Biochemist: The target is the flagellar secretion chaperone FliS from Betaproteobacteria: MNMTAAIKAYSNVAIESKTHSSDPHKLILMLYQGALLSIASAKNQMMRNEIAAKGKSISQAIAIINEGLKASLDMKVGAPLVQNLSDLYDYMCQRLLVANMKNDTAILDEVSTLLIDLRGAWEGIRPIEARPQTNSPQQPAAKMPLVYGRM

The starting nanobody is: EVQLVESGGGLVQPGGSLRLSCAASGRSIRHFYMAWYRQAPGKGRELVAGILIDRLTNYADSVKGRFTISRDNAKNTLYLQMNSLRPEDTAVYYCVATGNLVFLIKGSPGKPIEYWGQGTLVTVSS

This is the structural model for those sequences.
């Protein structure tokens, strides 16, 4: 399942031409929303003992996380942060497998909380497309320009 | 636009502890990759610790196991708990908020946008 197919399968949000794959910020937010909806469905199905449906919903969440979110990362940039994020996505998928095997809704809640927190971090970020904007002037007494250490 | 103000620096003996705070205003820190950088006199800046969400943190090798980064989104405040301090930890410590994380995504090489605090001095001396 590719990213576009996952979005179409799990989103009530219409995909318009201006939200096409060239806007990675919006696509990432849609993937978070899709994974969260799949996990919510799995939780309800688990509580209703709908085993086959629950398994499908968990598999869909895993596909969105692994094939959408993780696969979209550029592993050549920001090495410490991007590697840590990739590892966290792997952790989420492993936890979802355990939740499926044990019918454990607390693990579904754990993964949902992580996804909600991550979505929050992405929601405050806008692409700089029409006009670059520095939201805080560099102070004249600032000690140094930005220098990335090891990340 | 976010403004960052560090506090909690001071003079401490080797082996001591100190807690730095970074109060943010203008925007919520939950929307940023938050980090602490430090700069010793005559040296370049180095990343000390970063946090994207509570479960996703990173540390410089020199501080692992001794320093803990955390945040309180309700208070809009970033923290650095520094334990087992050493003379080489002496530096000005800066709070940094980084936005525009799309640079982590394939085909989106946008530039990060960083906001810096004024810094707080930590001196570790016997």
């Amino acid at each position: 399942m590719n990213m576009t197919a996952a979005i179409k399968a799990y989103s009530n949000v219409a995909i318009e031409s201006k939200t096409h794959s060239s806007d990675p910020h919006k696509l990432i937010l849609m993937l978070y929303q899709g994974a969260l909806l799949s996990i919510a469905s799995a939780k309800n199905q688990m509580m209703r003992n709908e085993i086959a449906a629950k398994g499908k919903s968990i598999s869909q969440a895993i596909a969105i996380i692994n094939e959408g979110l993780k696969a979209s990362l550029d592993m050549k940039v920001g090495a410490p942060l991007v590697q840590n994020l990739s590892d966290l996505y792997d952790y989420m998928c492993q936890r979802l497998l355990v939740a499926n095997m044990k019918n454990d809704t607390a693990i579904l809640d754990e993964v949902s909380t992580l996804l909600i927190d991550l979505r929050g971090a992405w929601e405050g970020i806008r692409p700089i497309e029409a006009r670059p904007q520095t939201n805080s002037p560099q102070q004249p007494a600032a000690k140094m320009p930005l220098v990335y250490g090891r990340m | 636009e976010v403004q960052l103000v560090e506090s909690g620096g001071g003079l401490v003996q080797p082996g001591g502890s100190l807690r730095l705070s970074c109060a943010a205003s203008g925007r919520s820190i939950r929307h940023f990759y938050m980090a602490w950088y430090r700069q010793a006199p005559g040296k370049g800046r180095e990343l000390v610790a970063g946090i994207l969400i509570d479960r996703l943190t990173n540390y410089a090798d020199s501080v692992k196991g001794r320093f803990t980064i955390s945040r309180d989104n309700a208070k809009n405040t970033l923290y650095l708990q520094m334990n087992s301090l050493r003379p080489e930890d002496t530096a000005v410590y800066y709070c940094v908020a980084t936005g525009n994380l799309v640079f982590l995504i394939k085909g989106s090489p946008g530039k990060p946008i960083e906001y810096w605090g004024q810094g707080t001095l930590v001196t570790v001396s016997s």

Structural biologist: Every structure and binding outcome here is a computed prediction, and none is a measurement.

Biochemist: Numbering straight along each chain, does binding go down with the nanobody mutation L56F?

Structural biologist: Yes, it is predicted to fall sharply. In CDR2, L56 rests against the target's helical residues N84, L85 and L88, whereas the phenylalanine variant has no reliable bound arrangement. Both side chains are hydrophobic, so I suspect the ring is too bulky or rigid for this spot. Leucine stays.

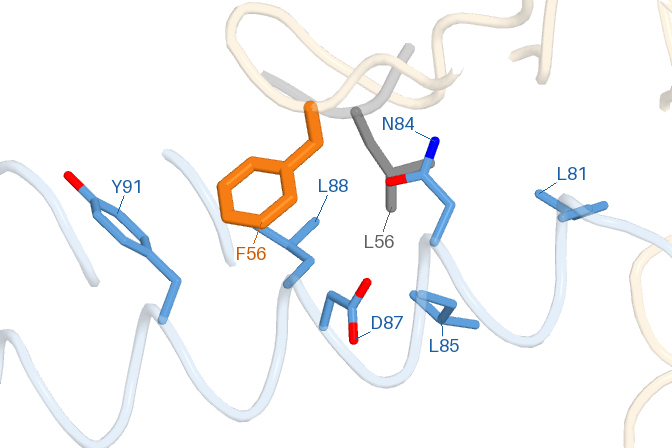
L56F near FliS N84, L85 and L88, with the old side chain gray, the new one orange and target residues blue. Throughout, dashed lines are the polar contacts of just the one model drawn; the text follows the consensus of the predictions, so the two can differ.

Biochemist: Does the L52V variant bind less or more avidly than the parent sequence?

Structural biologist: More avidly, by prediction. L52 in CDR2 touches FliS L81 and A121, while valine keeps only L81. The nanobody shifts, so its L56 and N58 also reach FliS L81, and L56 leaves FliS L88. The shorter hydrophobic side chain may let the loop settle more closely around the target's L81. This variant becomes the parent sequence.

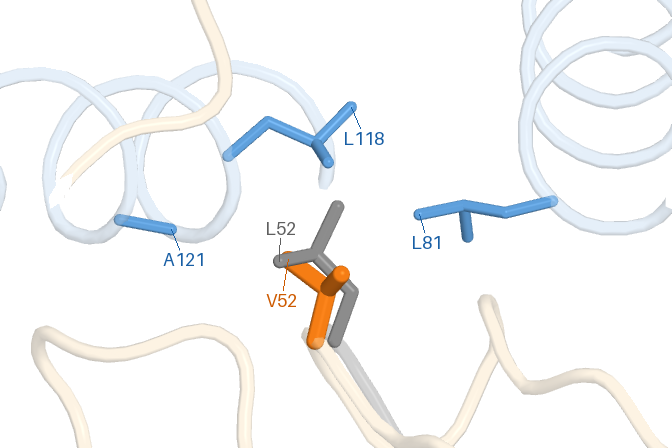
L52V beside FliS L81, L118 and A121.

Biochemist: I need a binder at least as good as the parent sequence. Does L101F clear that bar?

Structural biologist: No, its predicted binding falls far short. L101 in CDR3 lies against FliS W122 and I125, a nonpolar patch well suited to leucine. With phenylalanine, the nanobody cannot be placed with confidence, perhaps because a broad, flat ring fits that patch poorly. The mutation is dropped.

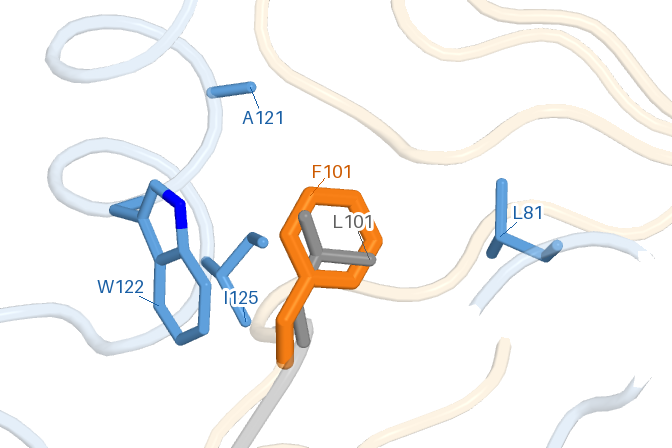
L101F overlaid on the parent's pose, near FliS W122 and I125.

Biochemist: How do you rate L104N as a change to binding?

Structural biologist: Most likely very harmful, going by the prediction. L104 in CDR3 makes a backbone-to-backbone hydrogen bond with FliS D74 and nestles against the target's L81 and V82. The variant has no dependable pose. Asparagine could offer the same backbone bond, so the likelier problem is a polar amide facing hydrophobic neighbours. L104 is retained.

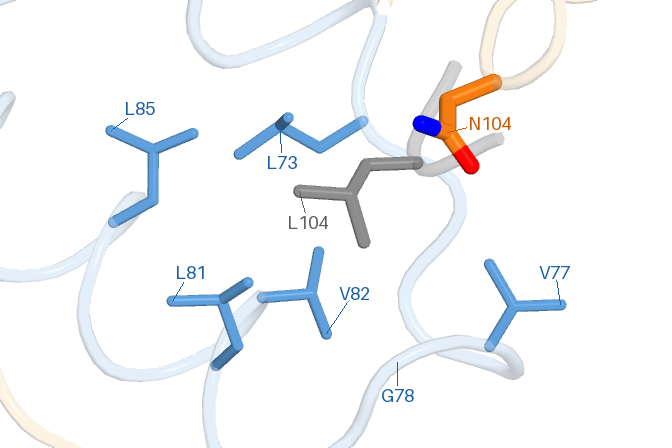
L104N overlaid on the parent's pose, near FliS V77, L81 and V82.

Biochemist: Does R30P/F103Y/L104D lose or gain affinity relative to the parent sequence?

Structural biologist: It loses a great deal of predicted affinity and is set aside. In the parent, R30 in CDR1 has no stable target partner, F103 in CDR3 grazes FliS V77 and G78, and L104 holds the contacts just described. No trustworthy complex emerges for the variant. Burying aspartate against FliS L81 and V82 would plausibly be costly, but the three effects cannot be separated.

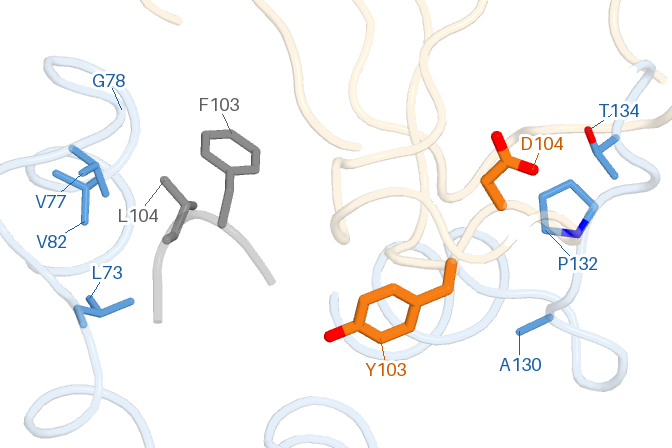
F103Y and L104D overlaid on the parent's pose, near FliS V77, G78 and V82.

Biochemist: What's the verdict on P109V?

Structural biologist: Unfavourable, with weaker predicted binding, so the parent sequence stands. P109 in CDR3 only brushes FliS P24, and valine makes no consistent contact. So small a difference hardly explains the result, though branched valine might alter the loop's preferred shape.

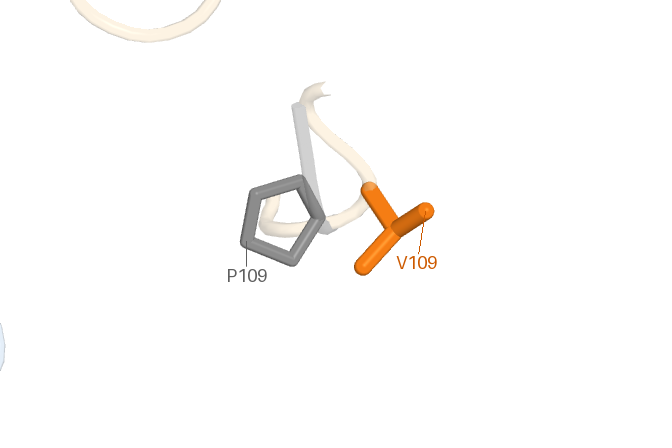
P109V with the parent overlaid on the new pose and no target residue close enough to draw.

Biochemist: Does binding drop after R55W/F103M/L104N?

Structural biologist: Yes, the computed drop is steep. The parent's R55, in CDR2, leans on FliS L114, while its F103 skims FliS V77 and G78 and its L104 engages FliS D74, L81 and V82. The variant's placement is too uncertain to assign contacts. L104N is very damaging alone and could suffice here, which leaves the other two unjudged. None is kept.

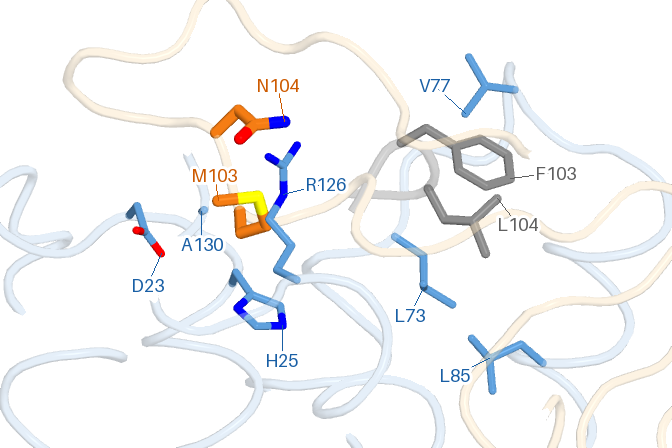
L104N and F103M overlaid on the parent's pose, with FliS H25, L73, V77 and L85.

Biochemist: Is N58E a more or less avid binder than the parent sequence?

Structural biologist: About equally avid, as modelled. N58 in CDR2 contacts FliS P80 and L81. Glutamate keeps both and adds a hydrogen bond to the latter's backbone. As the pose shifts, nanobody Y115 meets FliS I125, but nanobody L104 loses FliS V82. The gains and loss may offset each other, and asparagine stays.

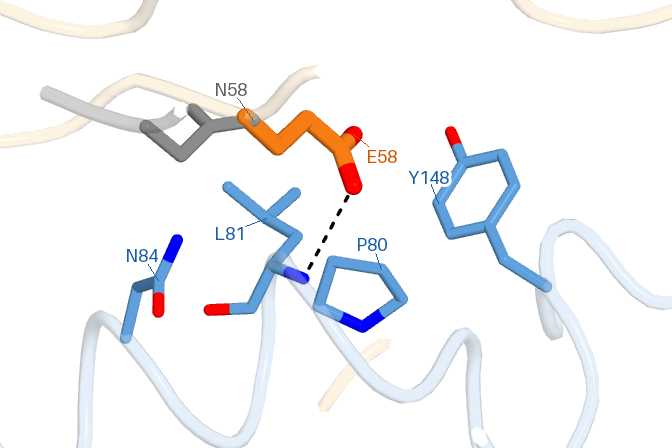
N58E beside FliS P80, L81 and N84.

Biochemist: Does H31R/R55V/N100Y at least match the parent sequence?

Structural biologist: No, it is expected to bind far more weakly. H31 in CDR1 hydrogen-bonds to the backbone of FliS G120 and sits against the target's G124. Nanobody R55 touches FliS L114, and N100 in CDR3 lightly meets FliS I125 and R126. With all three loops changed, there is no convincing pose and no way to blame one mutation. The parent sequence is unchanged.

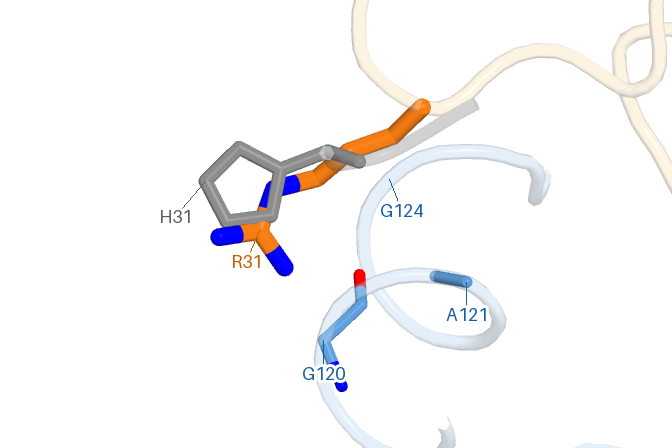
H31R near FliS G120, A121 and G124.

Biochemist: How would you rate K106F?

Structural biologist: Most likely very harmful, according to the prediction. K106 in CDR3 hydrogen-bonds to the backbone of FliS A71, pairs backbones with the target's S72, and lies along its S72, L73 and D74. The variant has no credible docked structure. A slender, flexible chain with a polar tip probably suits this stretch of exposed backbone better than a ring does. Lysine remains.

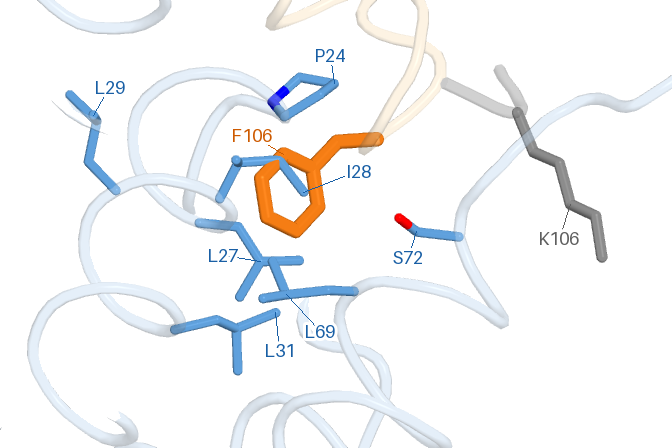
K106F overlaid on the parent's pose, near FliS I28, L69 and S72.

Biochemist: Does Y59T/G107A/K111E gain or lose affinity?

Structural biologist: It loses heavily in predicted affinity and is not carried forward. Y59 in CDR2 only just reaches FliS P80, and G107 and K111 in CDR3 have no lasting target contacts, yet the variant's binding mode is unresolved. The contacts don't explain this, although a change in loop shape is possible.

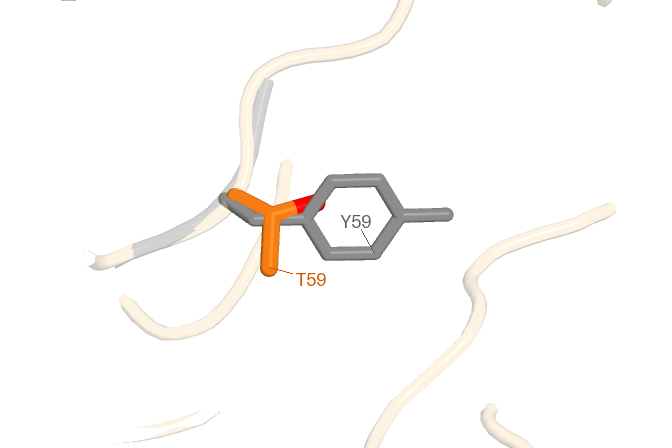
Y59T overlaid on the parent's pose, with no target residue near enough to show.

Biochemist: And the verdict on L101V?

Structural biologist: Strongly unfavourable, with much weaker computed binding. The nanobody's leucine reaches FliS W122 and I125, but with valine no reliable complex appears. Valine may be too short, and since the larger phenylalanine also fares badly, the patch seems to select for shape as well as hydrophobicity. Leucine is kept.

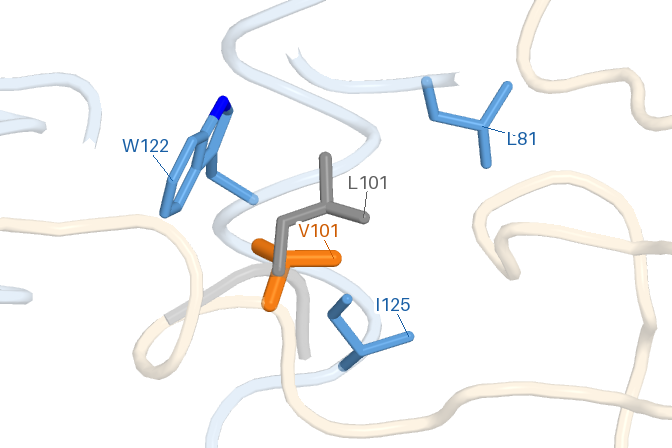
L101V beside FliS L81, W122 and I125.

Biochemist: With L101R, does binding go down?

Structural biologist: Yes, a long way in the prediction, so L101 stays again. Its packing against FliS W122 and I125 gives way to an uncertain pose. Arginine can stack on tryptophan, but here its length and charge probably suit the nonpolar patch poorly.

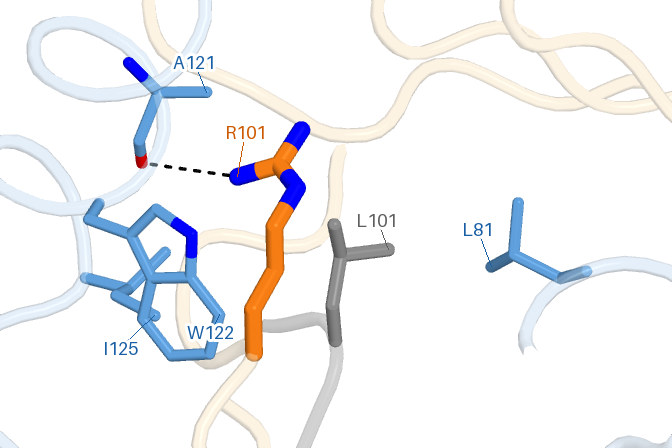
L101R near FliS A121, W122 and I125.

Biochemist: Does R30Y bind less or more avidly than the parent sequence?

Structural biologist: Far less avidly, as predicted. R30 in CDR1 has no regular partner, whereas tyrosine touches FliS D117 and hydrogen-bonds to it. The nanobody moves: its H31 bonds to the backbone of FliS D117 and its Y115 reaches FliS I125, but its V52 loses FliS L81. The new polar contacts may draw it away from more valuable hydrophobic packing. Arginine is retained.

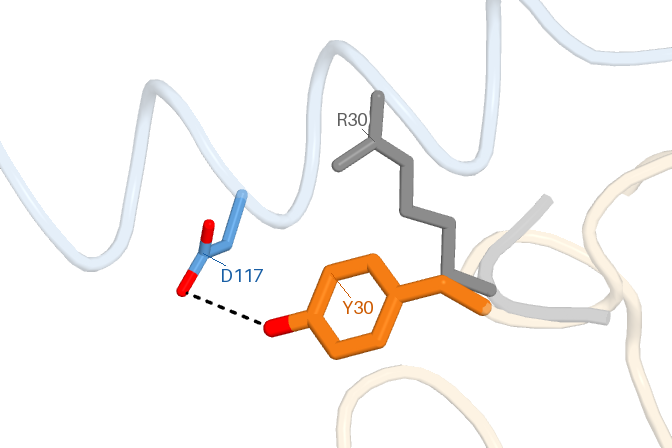
R30Y beside FliS D117, with the parent overlaid on the new pose.

Biochemist: Does T98I meet the standard of the parent sequence?

Structural biologist: Yes, and it surpasses it in predicted binding. T98 in CDR3 makes glancing contact with FliS I125, while isoleucine has no persistent target contact. The pose adjusts, and nanobody R55 gains packing against FliS L88. The benefit therefore looks indirect, perhaps because a more hydrophobic residue supports the base of the loop differently. T98I joins L52V in the parent sequence.

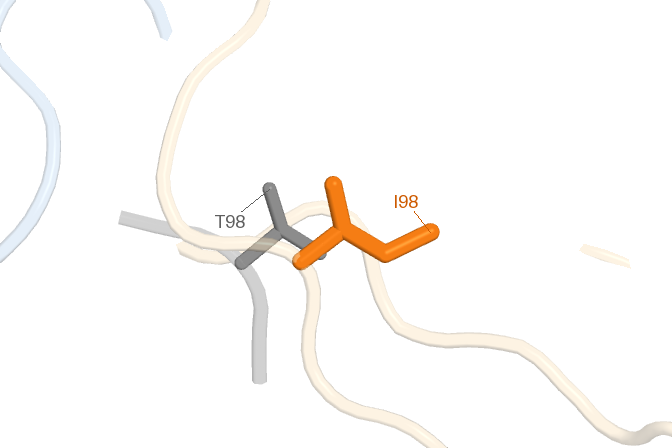
T98I, with no target residue close enough to draw.

Biochemist: What rating does G99L/P109G/G110A get?

Structural biologist: Most likely beneficial, on the prediction. All three lie in CDR3. G99 shares a backbone hydrogen bond with FliS I125, whereas leucine instead brushes the target's A121 and G124 in a shifted pose. Positions 109 and 110 have no stable contact before or after. These contacts don't account for the gain. Exchanging glycines and proline changes backbone freedom and may reshape the loop, but no single mutation can take the credit. All three enter the parent sequence.

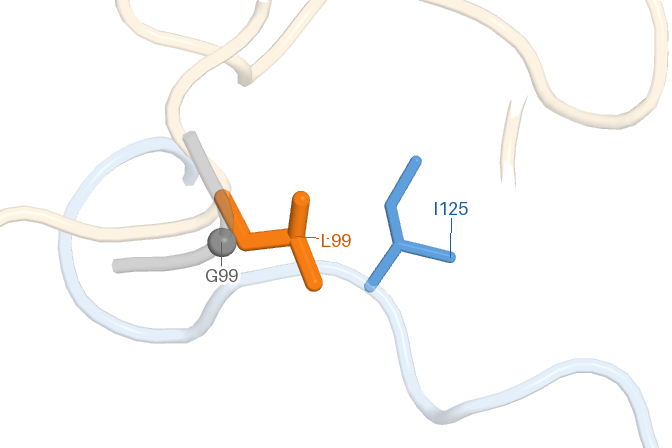
G99L near FliS I125.

Biochemist: Is affinity lost or gained with I53W?

Structural biologist: Lost, by a wide predicted margin. I53 in CDR2 fits against D117 and L118 on a FliS helix, and the tryptophan variant cannot be positioned reliably. The large indole probably needs more room than that surface allows. Isoleucine stays.

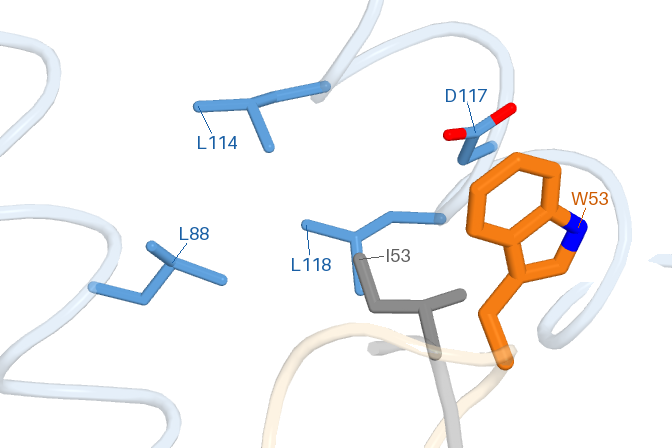
I53W overlaid on the parent's pose, near FliS L114, D117 and L118.

Biochemist: Which design comes out best overall?

Structural biologist: The one carrying L52V/T98I/G99L/P109G/G110A. It is predicted to bind far better than the starting nanobody, and its interface is modelled with confidence. Its sequence is: EVQLVESGGGLVQPGGSLRLSCAASGRSIRHFYMAWYRQAPGKGRELVAGIVIDRLTNYADSVKGRFTISRDNAKNTLYLQMNSLRPEDTAVYYCVAILNLVFLIKGSGAKPIEYWGQGTLVTVSS

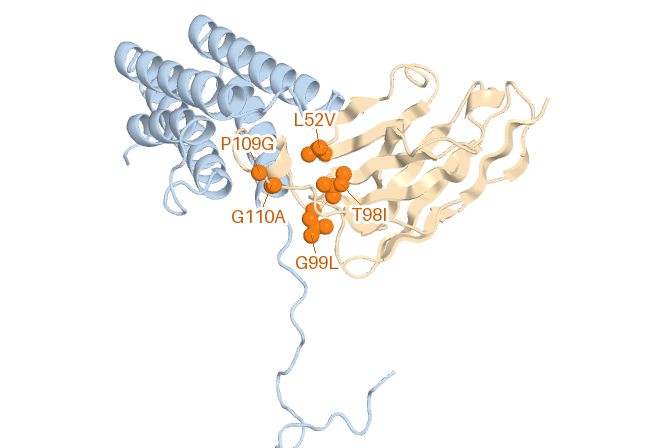
The final complex, with FliS pale blue, the nanobody pale orange and side chains that differ from the start as orange spheres.

Biochemist: So what does this target want from a binder?

Structural biologist: The predictions favor modestly sized aliphatic side chains against its hydrophobic helical surfaces. FliS L81 is a hub, surrounded by the nanobody's Y33, V52, L56, N58 and L104, with valine preferred to leucine at position 52. Nanobody L101 and I105 cover FliS W122, while I53 meets FliS D117 and L118, and the long R55 side chain lies against FliS L88, Y91 and L114.

They also favor keeping the hydrogen bonds from nanobody L104 and K106 to the target backbone at A71, S72 and D74. Binder position 58 tolerates asparagine or glutamate, and CDR3 residues with little direct contact also matter, possibly by shaping the loop.

On the nanobody, the predictions argue against large aromatics at 53, 56, 101 and 106, shortening or charging L101, and making position 104 polar. They also disfavor tyrosine at 30, where added hydrogen bonds come with lost packing on FliS L81.